Q: The target is a bacterial VOC family protein, possibly a single domain of it: MACDRIDHIAIPVSDVAQAVSWYRQQFRCAVTYEDATWAMLEFANLRLAFVLPEQHPPHIAFRHPQAATFGPLKTHRDGTRSCYTSDIAGNVIEMLQDEPVN

The starting minibinder is: GPDEEEEEELEELRAELRALRAKLEAKVIEIMKKEKKASSSSKKKAYKKAKVEVWNAMDYVDTQLDDVAFLLAALRQ

A: All structures and effects on binding here are computational predictions, not measurements.

Q: Give a verdict on D67V: tighter, looser, or the same binding?

A: Looser, by prediction. D67, on the binder's second helix, forms a salt bridge with R77 in a target loop. Valine has no charge to offer arginine, which probably explains the loss, though the variant cannot be placed reliably. D67 stays.

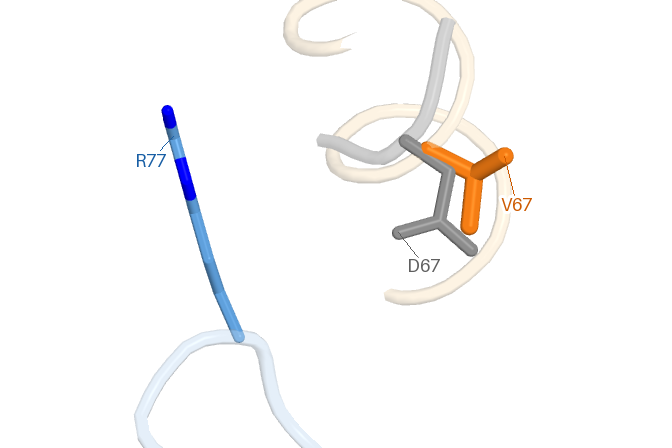
D67V beside the target's R77, with the old side chain gray, the new one orange and target residues blue. The close-ups each come from a single predicted structure, whose polar contacts are dashed; only those that persist from model to model count as bonds in the text.

Q: How would D66H change the binder's engagement with the target?

A: It is predicted to weaken it. Binder D66, also on helix 2, only grazes the target's R77, and the histidine variant has no dependable pose. Removing a negative charge near arginine may cost more than that light contact suggests. D66 is kept.

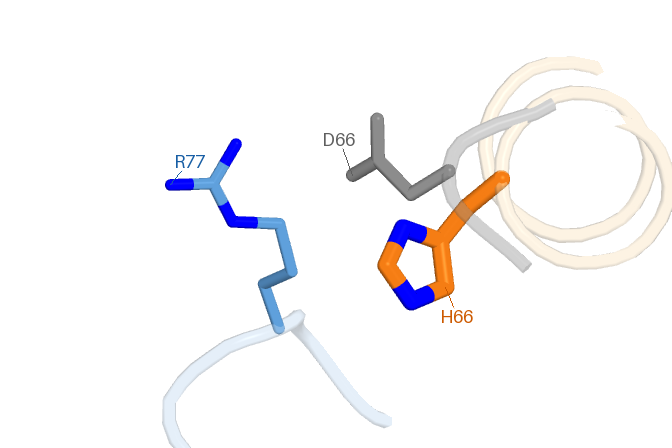
D66H near the target's R77.

Q: Verdict on W55Y?

A: Detrimental, as modelled. W55 on binder helix 2 hydrogen-bonds to the backbone of the target's P53 and rests against its P57, P58 and V92. Tyrosine is smaller and holds its hydrogen-bond donor elsewhere, so it may fit less well in this design, but its placement is uncertain. The baseline is unchanged.

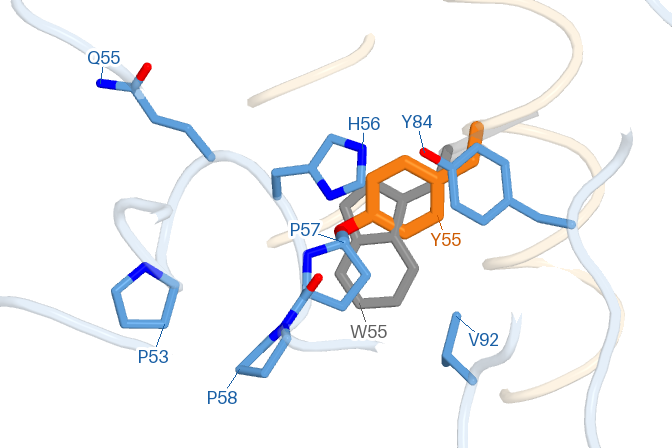
W55Y among target residues including P53, P57, P58 and V92.

Q: Does V52Y make the binder bind better?

A: No, predicted binding is worse. The binder's V52, on helix 2, nestles against target strand residues Y84, T85 and V92. No reliable pose emerges with tyrosine, whose ring plausibly crowds a spot suited to a compact hydrophobic group. Valine remains.

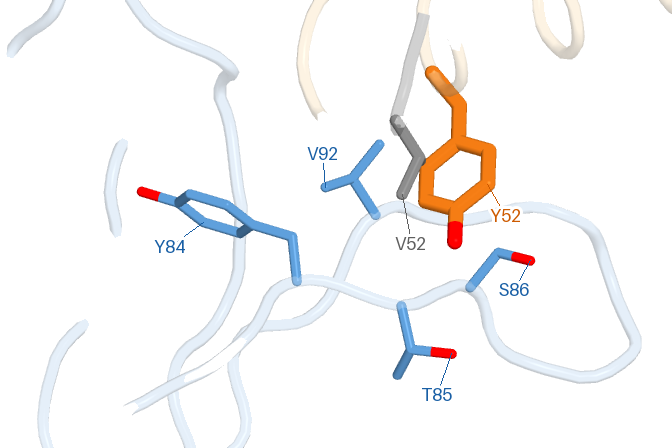
V52Y with the target's Y84, T85, S86 and V92.

Q: What is the net effect of M58Y/D66E?

A: A predicted net loss. On binder helix 2, M58 lies against the target's Q55, while D66 brushes its R77. One swap adds a rigid ring and the other lengthens an acid. With both made together and no trustworthy pose, neither can be singled out. Both are dropped.

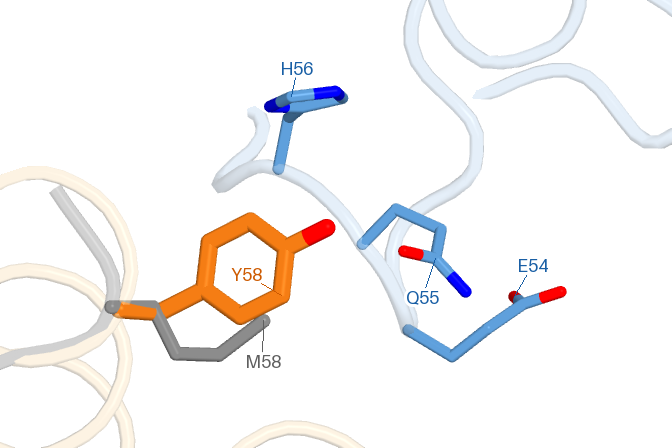
M58Y, laid onto the earlier design's pose, by the target's E54, Q55 and H56.

Q: Tighter, looser, or the same with K45L/T63I?

A: Tighter, the prediction says. Both sit on binder helix 2. K45 skims the target's I88, and leucine skims A89 and G90 as well. T63 touches the target's H76, while isoleucine also reaches K74. Nonpolar side chains may suit the greasy loop and the hydrocarbon stem of that lysine, but the credit belongs to the pair. This becomes the baseline.

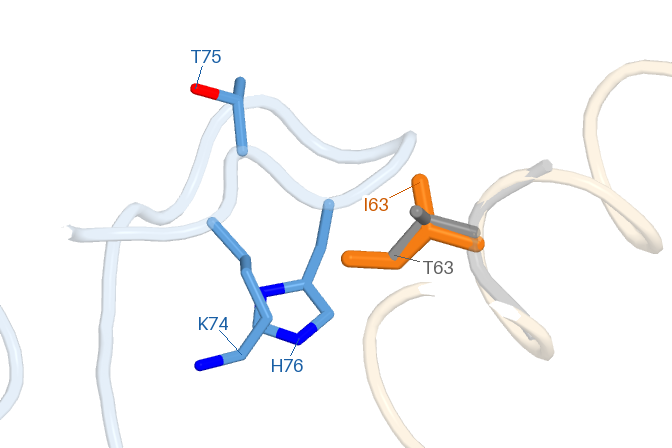
T63I against the target's K74, T75 and H76.

Q: What would I29H/W55A do to engagement?

A: It is expected to weaken it sharply. In the baseline, I29 on binder helix 1 leans on the target's E54, and binder W55 on its P57. Alanine removes the whole aromatic ring, a likely cost, but the more polar histidine could contribute too, and the complex is too uncertain to inspect. Neither is kept.

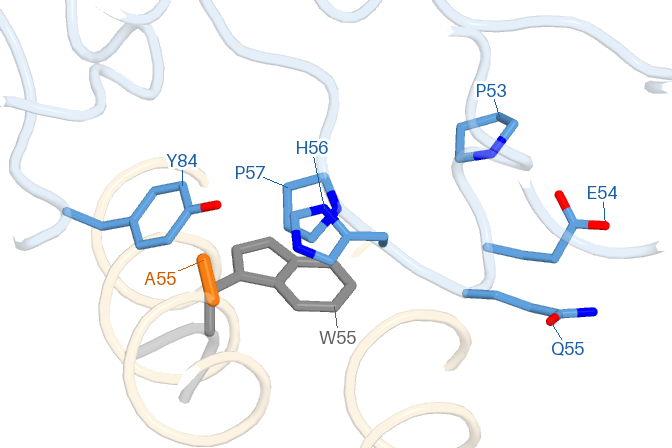
W55A with target residues including P53, H56, P57 and Y84.

Q: And the verdict on E25L/W55Y?

A: Strongly detrimental in the prediction. E25 on binder helix 1 hydrogen-bonds to the target's Q55, which leucine's side chain cannot do, and tyrosine replaces the ring that meets the target's P57. The variant finds no convincing placement, and the damage cannot be divided between the swaps. The baseline holds.

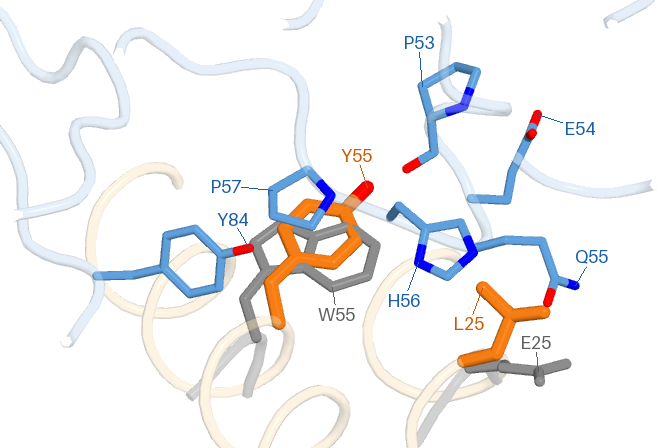
E25L/W55Y, laid onto the earlier design's pose, near target residues including E54, Q55 and P57.

Q: Does E25R improve binding?

A: Yes, predicted binding goes up. Binder position 25 gives up its hydrogen bond to the target's Q55, and the arginine settles against the target's E54. Putting a positive charge in place of a negative one beside that glutamate is the likely benefit. E25R joins the baseline.

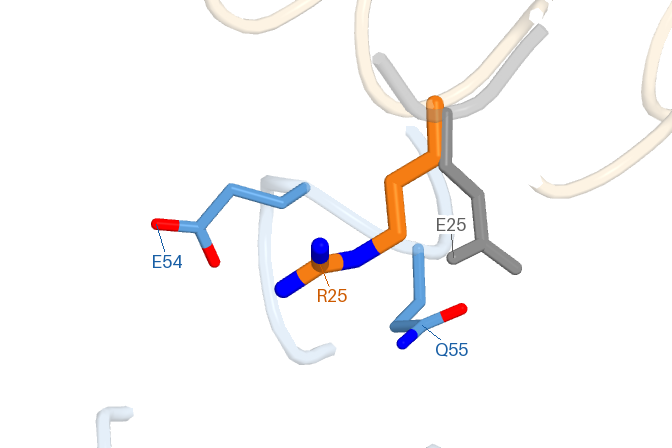
E25R beside the target's E54 and Q55.

Q: What is the net effect of F70Y?

A: Essentially none is predicted. F70, toward the end of binder helix 2, lies against the target's R77, and tyrosine does likewise. Either ring can present a flat face to arginine, and the hydroxyl seems to add little. F70 stays.

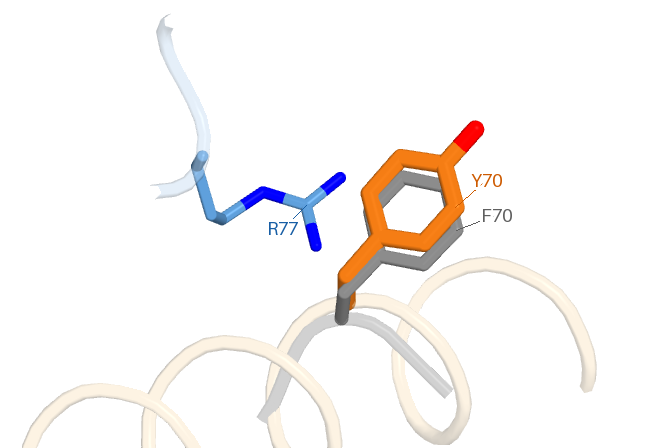
F70Y next to the target's R77.

Q: For K49R, is binding tighter, looser, or the same?

A: About the same, as computed. K49 on binder helix 2 just reaches the target's S86, and arginine extends to D87 and I88 too. The charge is conserved and the contacts stay glancing, apparently too light to matter. Lysine is retained.

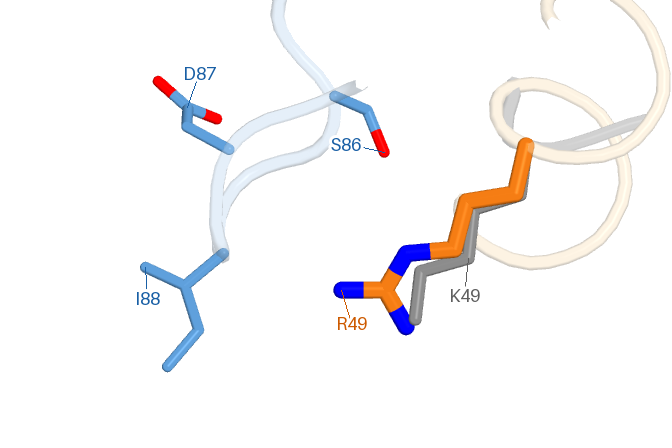
K49R near the target's S86, D87 and I88.

Q: How would S41K affect engagement?

A: It leaves predicted engagement about where it is. Neither serine nor lysine at this position on binder helix 2 makes lasting contact with the target, so the added charge presumably has no partner. The swap is not adopted.

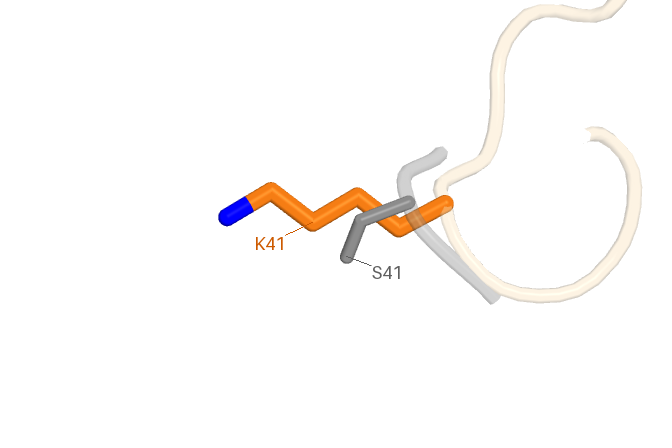
S41K, with no target residue close enough to be drawn.

Q: Verdict on W55Y, made on the baseline carrying E25R/K45L/T63I?

A: Beneficial, by prediction. Binder W55 here touches the target's P57 and V92. Tyrosine keeps P57, loses V92, adds the target's H56 and hydrogen-bonds to its P53 backbone. On helix 1, the binder's V28 and M32 also come into contact with the target's E54.

The same swap fares worse in the starting design and alongside E25L, so its value evidently depends on the surrounding sequence. R25 may help seat the binder in a way that suits tyrosine, though that is an inference. Y55 enters the baseline.

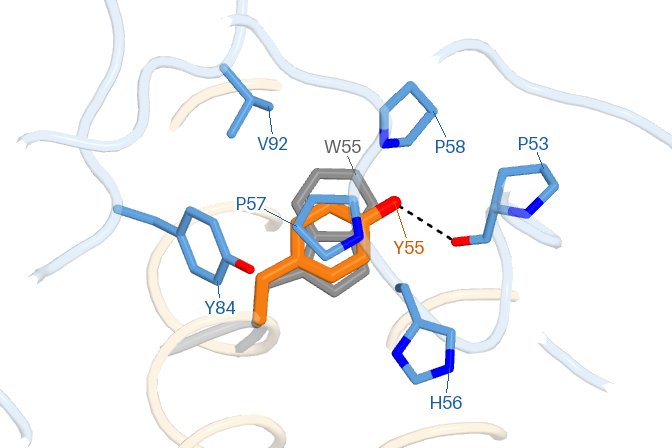
W55Y among target residues including P53, H56, P57 and V92.

Q: Does Y55T give better binding?

A: No, it is predicted to bind far worse. Threonine keeps a hydroxyl but is probably too short to replace binder Y55's bond to the target's P53 backbone or its contact with H56 and P57. No reliable pose confirms this, but a need for a large ring also fits the result with I29H/W55A. Y55 stays.

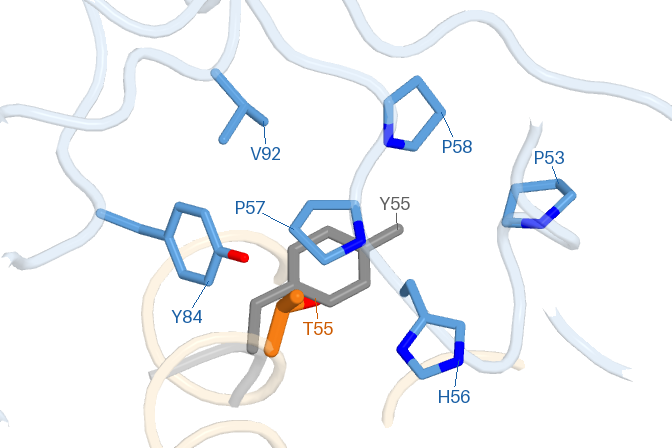
Y55T, laid onto the earlier design's pose, with target residues including P53, H56 and P57.

Q: What is the net effect of K49R now that the binder has Y55?

A: No real change is predicted. Again lysine grazes the target's S86, and arginine grazes S86, D87 and I88. This edge of the interface seems indifferent to which positive residue it gets, and K49 remains.

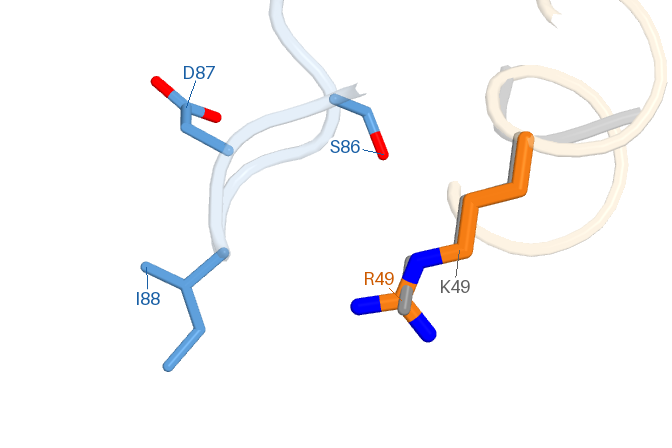
K49R alongside the target's S86, D87 and I88.

Q: Give a verdict on M32F: tighter, looser, or the same?

A: Much the same, as modelled. M32 on binder helix 1 rests on the target's E54, whereas phenylalanine meets its P53, and binder V52 loses contact with the target's V92. The gained and lost packing may roughly cancel. M32 is kept.

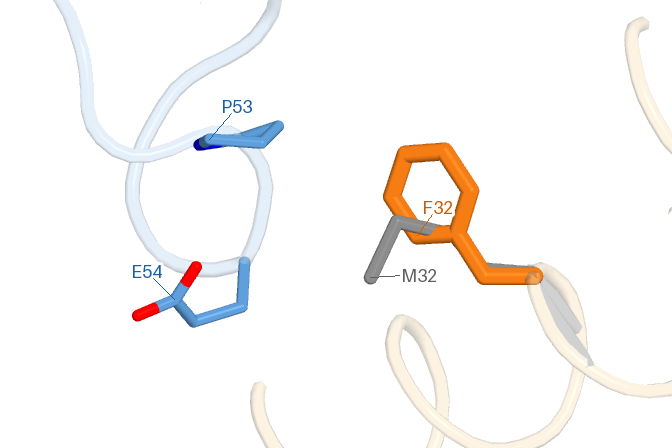
M32F by the target's P53 and E54.

Q: Which design is best overall?

A: The one carrying E25R/K45L/W55Y/T63I. It has a confidently modelled interface and is predicted to bind far better than the start. Its sequence is: GPDEEEEEELEELRAELRALRAKLRAKVIEIMKKEKKASSSSKKLAYKKAKVEVYNAMDYVDIQLDDVAFLLAALRQ

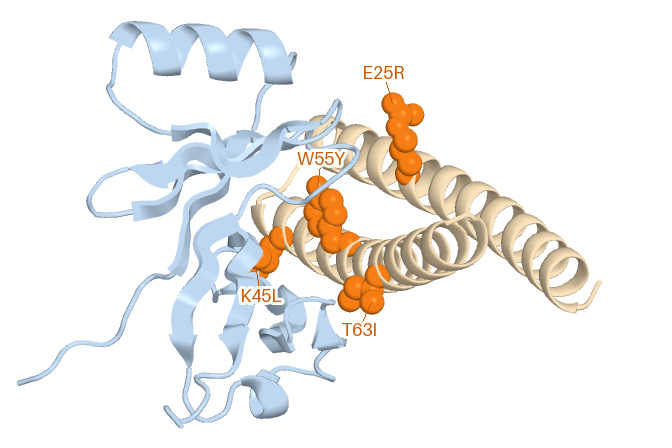
The whole final complex, target pale blue and binder pale orange, with side chains that differ from the start as orange spheres.

Q: What does this target want from a binder?

A: At the target's loop from P53 to P58, the predictions favor a positive charge at binder position 25, where arginine forms a salt bridge with E54 in the final model. They also favor a large aromatic at binder position 55, with tyrosine preferred only once the other three swaps are present. Around these, the binder's V28, I29 and M32 cover the target's E54, and its R21 and M58 engage Q55.

Along the target's strands, the models favor compact, hydrophobic V52 on the binder, and nonpolar L45 and I63 as a pair. Binder N56 hydrogen-bonds to the target's K74 and Y84 backbone, and binder D59 pairs with K74 and bonds to H76, although neither position is varied. Near the target's R77, the predictions favor keeping the binder's acidic D66 and D67, with either phenylalanine or tyrosine at 70.

They argue against a small side chain at binder position 55, a bulky ring at 52, and removing the negative charges near the target's R77. The swaps tried at binder positions 32, 41 and 49 make little predicted difference.